The target was a type II toxin-antitoxin system VapC family toxin from a candidate division WOR-3 bacterium.

Target sequence, possibly a single domain: MATEPAPLLYIETSVFGFCFDEEPRNVLRRESALTLLRQMRLGILDGGTSPVTYHEFEGAAEPLRSRLLELLNDVRILPADDEEVERLAQVYLREGIVPSKFADDARHVAYATICGAGVLVSLNLRHLANEWTERKVAAVNQRERYGILHIRTPEEVLSYEG

Starting minibinder: MKKFTRDQIIELLHKMLDNADDEEEEALEDLLEEKGIVLSDDEEQYQALLEALEEFAEKHPDNPALRQILEDFYNQ

Co-folded model of the target and the binder:
């Protein structure tokens, strides 16, 4: 059976944040985030992020903000039409996919969809990386005639095909 | 007894988060993690979520919006 090409990965804010998370209960999340980003730098995985991630990091306190922005220097910005991203994000918000005050979560899903990613990579288990949210996003994307978007944790991405 | 759908219970969660401050959001996240609640295909997880949201509102009487949201949910 021929191997399928690896999907384009869209990486949202929480993955970068966990790279600096030192809580012992989060060690596996941190390690998987670091490994995933290393594999992207090595060209094993193909992916990037968006200006939405930069906007969220600008709100972080120092010294974390500077560390996060330095990490982003190694990650490309995936192209997408900002106006279309905002329109689709408002559709997700009207559908109640995420809480209304977490509009940037909706923008991440929209950006991943518009930029043509196959997988949104997230450690935001409450709002994004869960089966309920993935199912709701799939229904909206189908109705609005966009492609299929999977939502996965870094660990799930790394375990797929090894 | 299953009285509410998964979508209704998630809507309740979202309304509470929209009316919670940062400390209350952190407390809710800690509560859900303590109880091992995930948003899967398992119906029992959604019933457990509902019970956790009831506990959350009870533990935060200084935010009466949480109890009001819960009351509105049961009276819909």
């Amino acid at each position: 059976m021929a191997t399928e090409p690896a999907p384009l990965l869209y990486i949202e804010t929480s993955v970068f944040g966990f790279c600096f998370d030192e809580e012992p209960r989060n060690v596996l999340r941190r390690e998987s985030a670091l490994t995933l980003l290393r594999q992207m730098r090595l060209g094993i995985l193909d992916g990037g992020t968006s200006p939405v991630t930069y906007h969220e990091f600008e709100g972080a306190a120092e010294p974390l903000r500077s560390r996060l922005l330095e990490l982003l220097n190694d990650v490309r910005i995936l192209p997408a039409d900002d106006e279309e991203v905002e329109r689709l994000a408002q559709v997700y918000l009207r559908e109640g996919i995420v809480p209304s005050k977490f509009a940037d979560d909706a923008r991440h899903v929209a950006y991943a969809t518009i930029c043509g990613a196959g997988v949104l990579v997230s450690l935001n288990l409450r709002h994004l990386a869960n089966e309920w949210t993935e199912r709701k996003v799939a229904a909206v994307n189908q109705r609005e005639r966009y492609g299929i978007l999977h939502i996965r944790t870094p660990e799930e991405v790394l375990s797929y095909e090894g | 007894m299953k009285k509410f759908t998964r979508d209704q219970i998630i809507e309740l969660l979202h309304k509470m988060l929209d009316n919670a401050d940062d400390e209350e959001e952190e407390a809710l996240e800690d509560l859900l993690e303590e109880k091992g609640i995930v948003l899967s295909d398992d119906e029992e997880q959604y019933q457990a979520l509902l019970e956790a949201l009831e506990e959350f509102a009870e533990k935060h009487p200084d935010n009466p919006a949480l109890r009001q949201i819960l009351e509105d949910f049961y009276n819909q």

None of these binders was made or assayed; all structures and binding effects are computed predictions.

## Step 1: Glu34→Asp

Modeling suggested that, upon Glu34→Asp, the binder retained its affinity for the target. Glu34, in the binder's second helix, had no lasting contact, and the shorter aspartate only grazed target Arg25. The starting design remained the template, the best design so far and the basis for the next mutation.

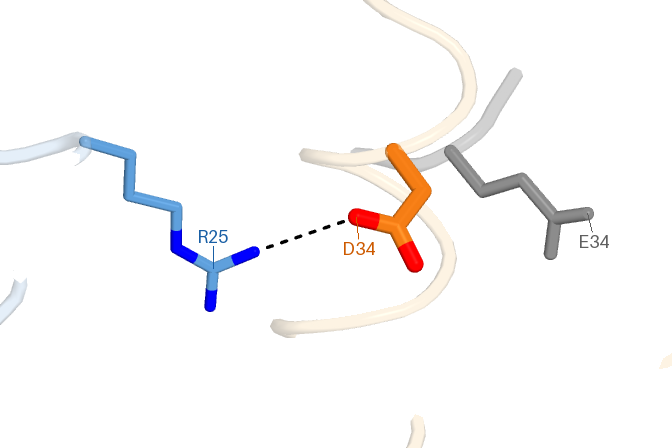
Glu34→Asp beside target Arg25, with the old side chain in gray, the new one in orange and target residues in blue. These views use one predicted model apiece and draw its polar contacts as dashes; the text goes by what most predictions agree on, which may be fewer bonds.

## Step 2: Ala20→Trp

The predicted affinity conferred by Ala20→Trp fell far below that of the template. Ala20, in a binder loop, had hydrogen bonded through its backbone to target Lys101. The variant could not be placed reliably on the target, so the cause was uncertain, although the bulky indole may have distorted the loop. Alanine was kept.

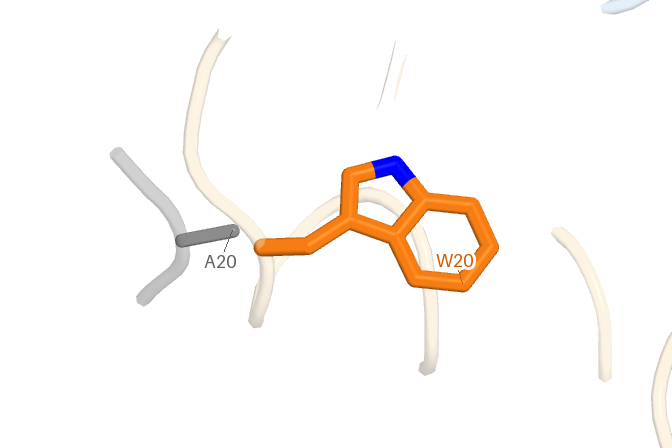
Ala20→Trp, with no target residue near enough to be drawn.

## Step 3: Asp18→Arg

In the modeled complex, Asp18→Arg was a strongly affinity-reducing mutation. From the binder's first helix, Asp18 had rested against target Pro99 and Ser100, hydrogen bonding to the Ser100 side chain and the backbone of Ser100 and Lys101. A compact carboxylate is well suited to accepting bonds from backbone amides, a role that the long, positive arginine cannot fill. No dependable binding mode emerged, and the mutation was discarded.

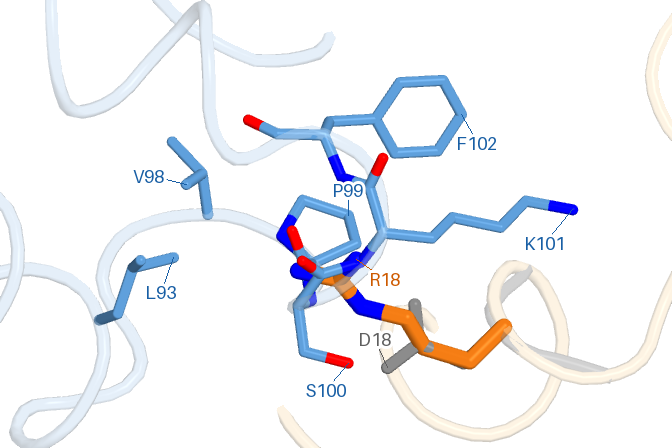
Asp18→Arg, overlaid on the earlier design's pose, with target Leu93 and Val98 through Phe102.

## Step 4: Leu17→Glu

Leu17→Glu was predicted to improve binding. Leu17, in the binder's first helix, had leaned on target Pro99 and made a backbone hydrogen bond to Lys101. Glutamate preserved both while reaching target Arg126 and His127, forming a salt bridge with the former and a hydrogen bond with the latter. Binder Glu25 also paired with Arg126, although binder Leu32 lost contact with it. The gain probably came from bringing a carboxylate to polar groups that leucine could not satisfy. This variant became the template.

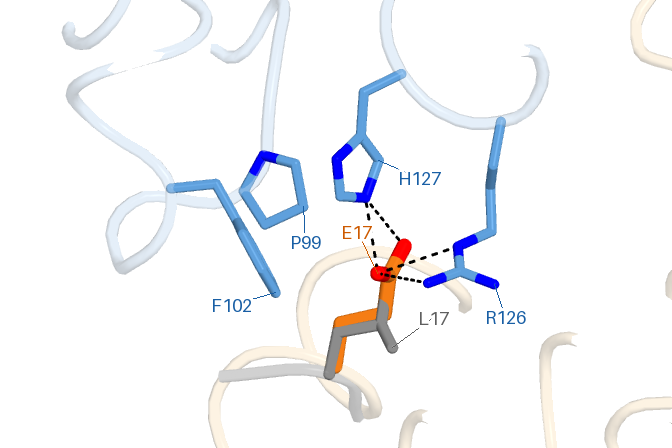
Leu17→Glu with target Pro99, Phe102, Arg126 and His127.

## Step 5: Ile10→Thr

After Ile10→Thr, the binder was expected to hold the target more loosely than the template did. Both side chains lay against target Trp132 from the first helix, but in the variant binder Leu39 lost its backbone hydrogen bond to that tryptophan. A hydroxyl was plausibly a poor match for the largely nonpolar indole surface. The template was unchanged.

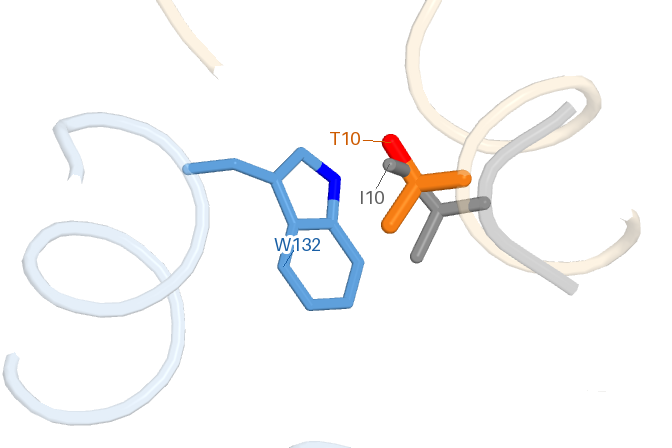
Ile10→Thr next to target Trp132.

## Step 6: Asp18→His

Modeling suggested that, upon Asp18→His, the binder lost much of its affinity. The template's aspartate had hydrogen bonded to target Ser100 and Lys101, whereas the variant had no trustworthy placement. Although histidine can form hydrogen bonds, its larger ring presumably could not reproduce the charge and geometry of a carboxylate. It was not adopted.

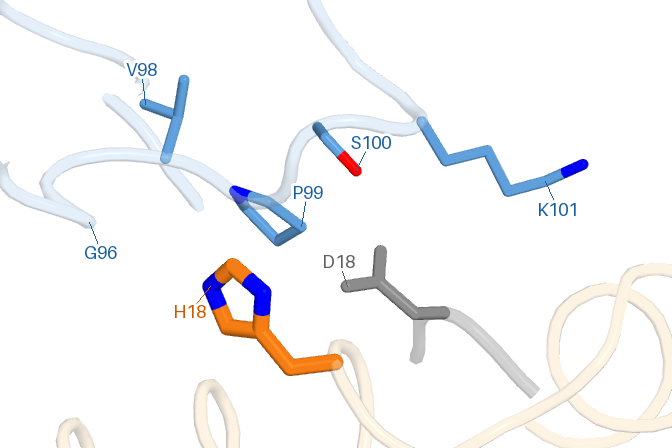
Asp18→His with target Gly96 and Val98 through Lys101.

## Step 7: Tyr46→Gln

The computed affinity conferred by Tyr46→Gln trailed that of the template. Tyr46, in the binder's third helix, had only brushed target Trp132, and glutamine made no persistent contact. Binder Leu32 returned to target Arg126 without making up the loss. The aromatic ring may have helped enclose Trp132 or supported the binder's fold, and it was retained.

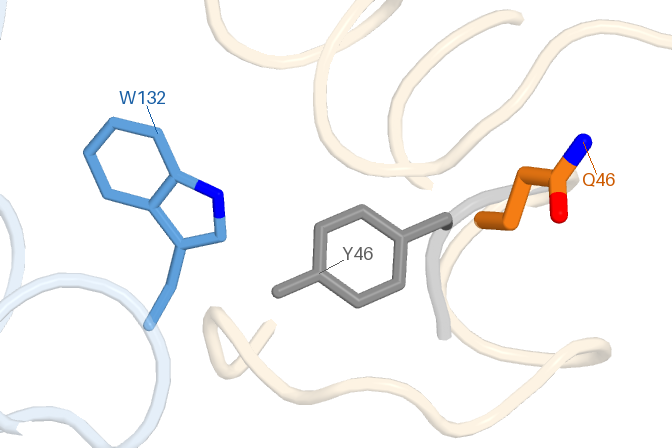
Tyr46→Gln near target Trp132.

## Step 8: Asp18→Trp

For the modeled complex, Asp18→Trp was a severely affinity-reducing change. As with arginine and histidine, the binder's position became uncertain once the aspartate facing target Ser100 and Lys101 was gone. Together, these substitutions suggested that the target loop called for a small, negative hydrogen bond acceptor, although they did not separate size from charge. Asp18 stayed.

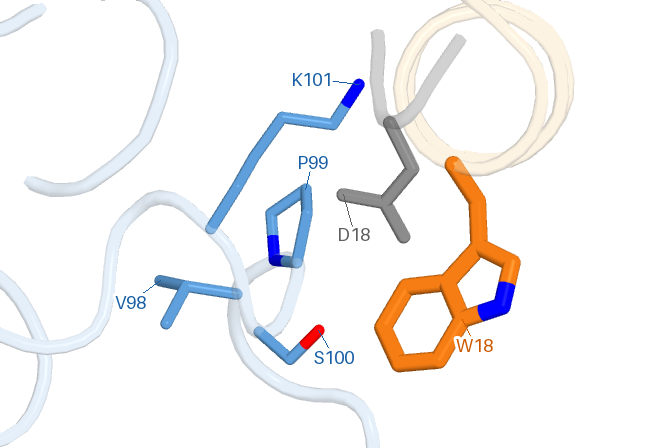
Asp18→Trp with target Val98, Pro99, Ser100 and Lys101.

## Step 9: Glu25→Ser

Glu25→Ser was predicted to weaken binding greatly. Glu25, in the binder's second helix, had formed salt bridges with target Lys101 and Arg126 and lain against Phe102; serine offered only a hydrogen bond to Lys101. Farther away, the backbone bonds from binder Leu39 and Asp41 to target Trp132 and Glu131 disappeared, while binder Glu33 paired with target Arg25. Removing negative charge from this basic patch appeared to unsettle the wider interface, and the variant was dropped.

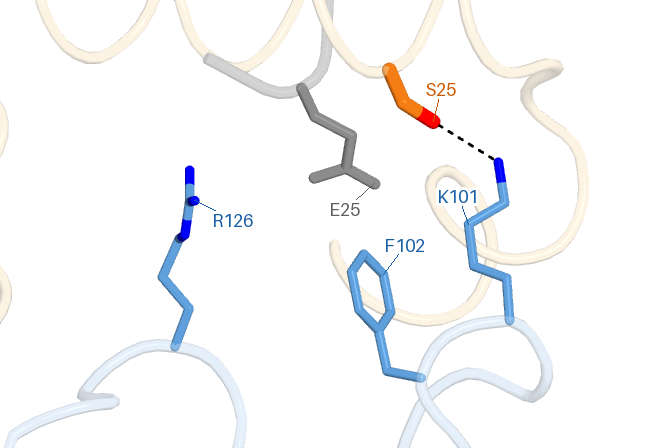
Glu25→Ser with target Lys101, Phe102 and Arg126.

## Step 10: Glu25→Asp

After Glu25→Asp, the binder was expected to grip the target more tightly than the template did. Aspartate kept the salt bridge to target Arg126 but gave up the contacts with Lys101 and Phe102. Set beside the serine result, this implied that negative charge near Arg126 was the feature that mattered. The contacts did not explain why the shorter acid did better. This variant became the template.

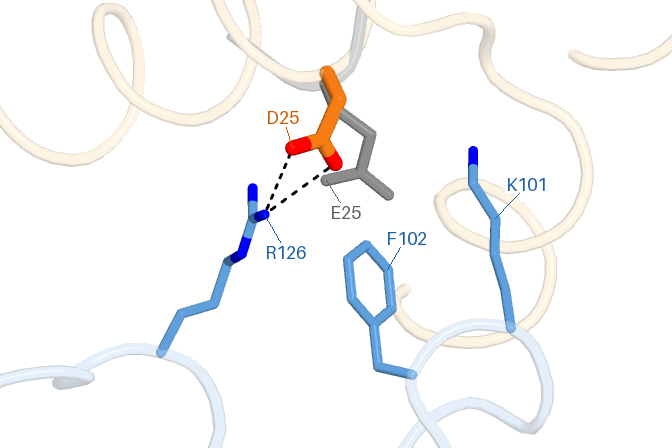
Glu25→Asp with target Lys101, Phe102 and Arg126.

## Step 11: Asp7→Trp

Modeling suggested that, upon Asp7→Trp, the binder's affinity dropped steeply. Asp7, in the first helix, had made a hydrogen bond to target Trp132 and a salt bridge to Lys136; tryptophan merely lay against both. Binder Asp25 switched from target Arg126 to Lys101, binder Glu29 lost its Arg126 salt bridge, and binder Asp18 came away from target Pro99. Aromatic bulk seemed a poor substitute for the polar bonds, and the mutation was rejected.

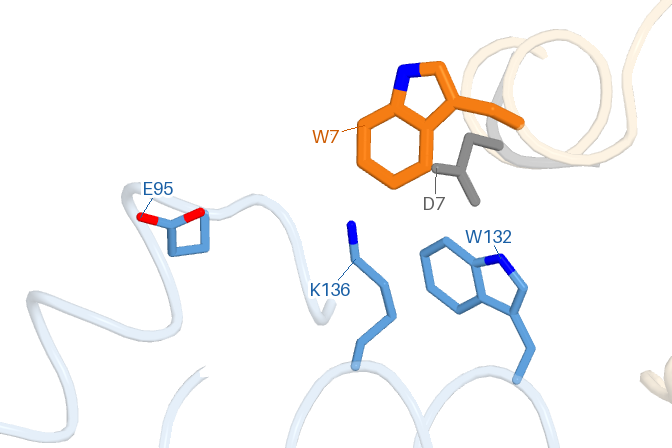
Asp7→Trp with target Glu95, Trp132 and Lys136.

## Step 12: Asp41→Asn

The affinity predicted for Asp41→Asn was lower than that of the template. Asp41, in the loop before the binder's third helix, had formed a salt bridge with target Arg135 while sitting near the like-charged Glu131. Asparagine kept the backbone bond to Glu131 and added a side-chain hydrogen bond, but touched Arg135 without an ion pair. The lost attraction apparently outweighed the relieved repulsion, so aspartate remained.

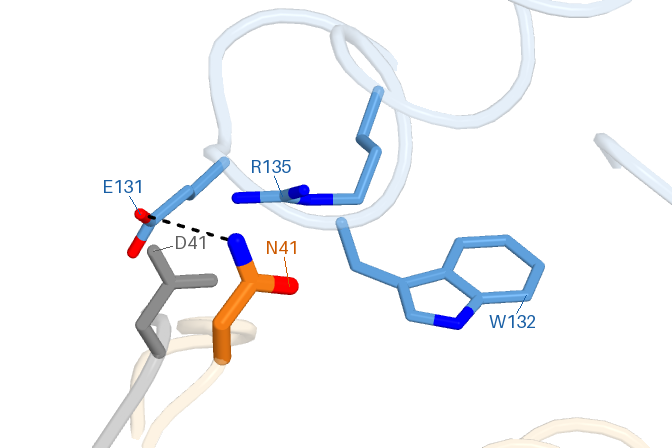
Asp41→Asn with target Glu131, Trp132 and Arg135.

## Step 13: Ser40→Ala

In the computed complex, Ser40→Ala was a markedly affinity-reducing mutation. Either residue in this binder loop only skimmed target Glu131, so direct contact did not account for the effect. Binder Asp41 lost its salt bridge to target Arg135 and binder Asp18 its contact with Pro99, while binder Glu33 paired with target Arg25. The hydroxyl may have organized the loop from within the binder. Serine was preserved.

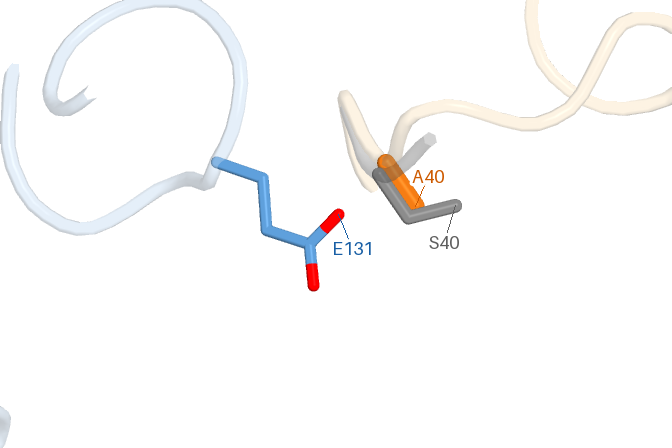
Ser40→Ala beside target Glu131.

## Step 14: Ile10→Val

Ile10→Val was predicted to strengthen binding. Valine sat against target Trp132 as isoleucine had, so the contacts alone did not explain the gain. Because the similarly shaped threonine had fared worse on an earlier template, the position appeared to favor a nonpolar surface, with the smaller valine perhaps fitting more comfortably. The mutation was carried into the template.

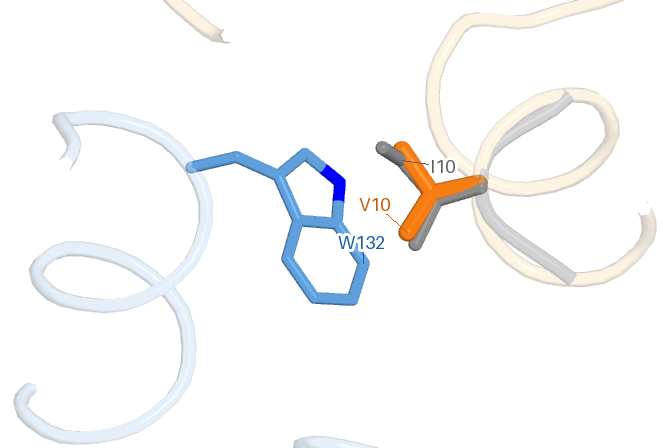
Ile10→Val next to target Trp132.

## Step 15: Leu32→Glu

After Leu32→Glu, the modeled binder held the target less firmly than the template did. Leu32, in the second helix, had rested on target Arg126, and glutamate formed a salt bridge with it instead. However, binder Glu29 lost its own salt bridge to that arginine, binder Glu17 no longer packed against it, and binder Glu33 separated from target Arg29. The extra carboxylate probably competed for an arginine already surrounded by acids. Leucine was kept.

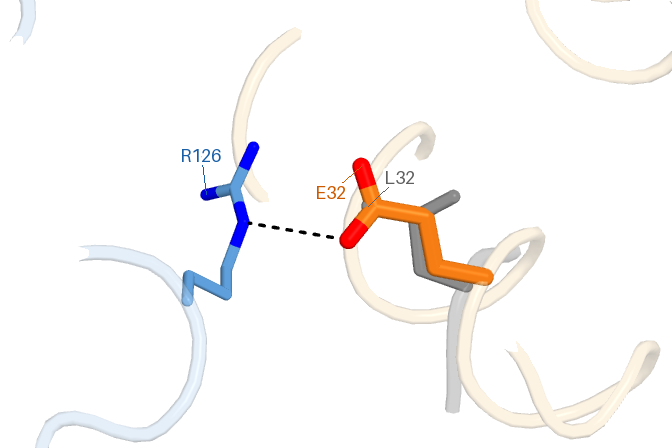
Leu32→Glu beside target Arg126.

## Step 16: Ala57→Val

Modeling suggested that, upon Ala57→Val, the binder's affinity stayed about the same. Neither residue, in the third helix, had sustained contact with the target, consistent with a position outside the interface. The template was left as it was.

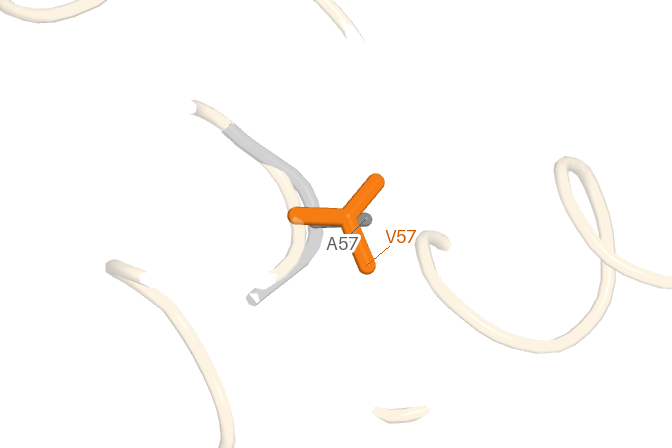
Ala57→Val, with no target residue within drawing range.

## The final design

The best design combined Leu17→Glu, Glu25→Asp and Ile10→Val. It was predicted to bind far better than the starting minibinder, and its interface was modeled with confidence.

Final sequence: MKKFTRDQIVELLHKMEDNADDEEDEALEDLLEEKGIVLSDDEEQYQALLEALEEFAEKHPDNPALRQILEDFYNQ

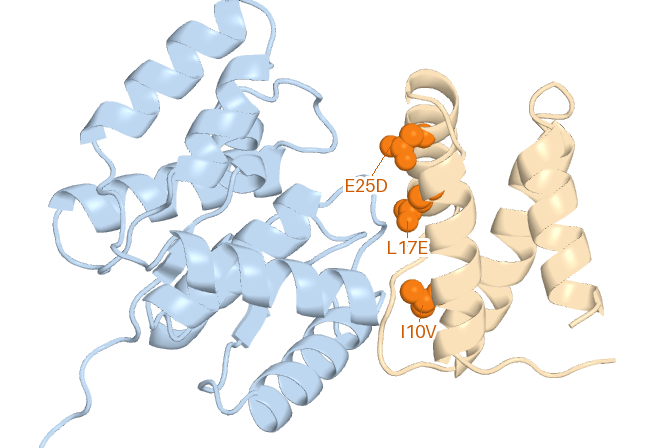
The whole final complex, with the target in pale blue, the binder in pale orange and the side chains that differ from the start as orange spheres.

The predictions favored a binder that engaged three regions of the target. At the Gly96 to Lys101 loop, they favored the small carboxylate of binder Asp18, which none of the larger residues tried could replace, and alanine over tryptophan at binder position 20. Binder His14, never varied, linked this loop to target Trp132.

Around target Arg126 and His127, they favored acids at binder positions 17 and 25, with aspartate preferred at 25. Binder Glu29 completed this cluster, while position 32 did better as leucine than as another acid.

At the helix bearing target Trp132, they favored compact, nonpolar Val10 and aromatic Tyr46 against the indole, with binder Leu39 bonding backbone to backbone. Binder Asp7 paired with target Arg135 and Lys136 in the final model. Binder Ser40 and Asp41 were also preferred, although the Asp41 salt bridge was absent from that model.

Overall, the predictions argued against replacing the anchoring acids with bulky or neutral residues, putting a hydroxyl at binder position 10, or crowding target Arg126 with further negative charge.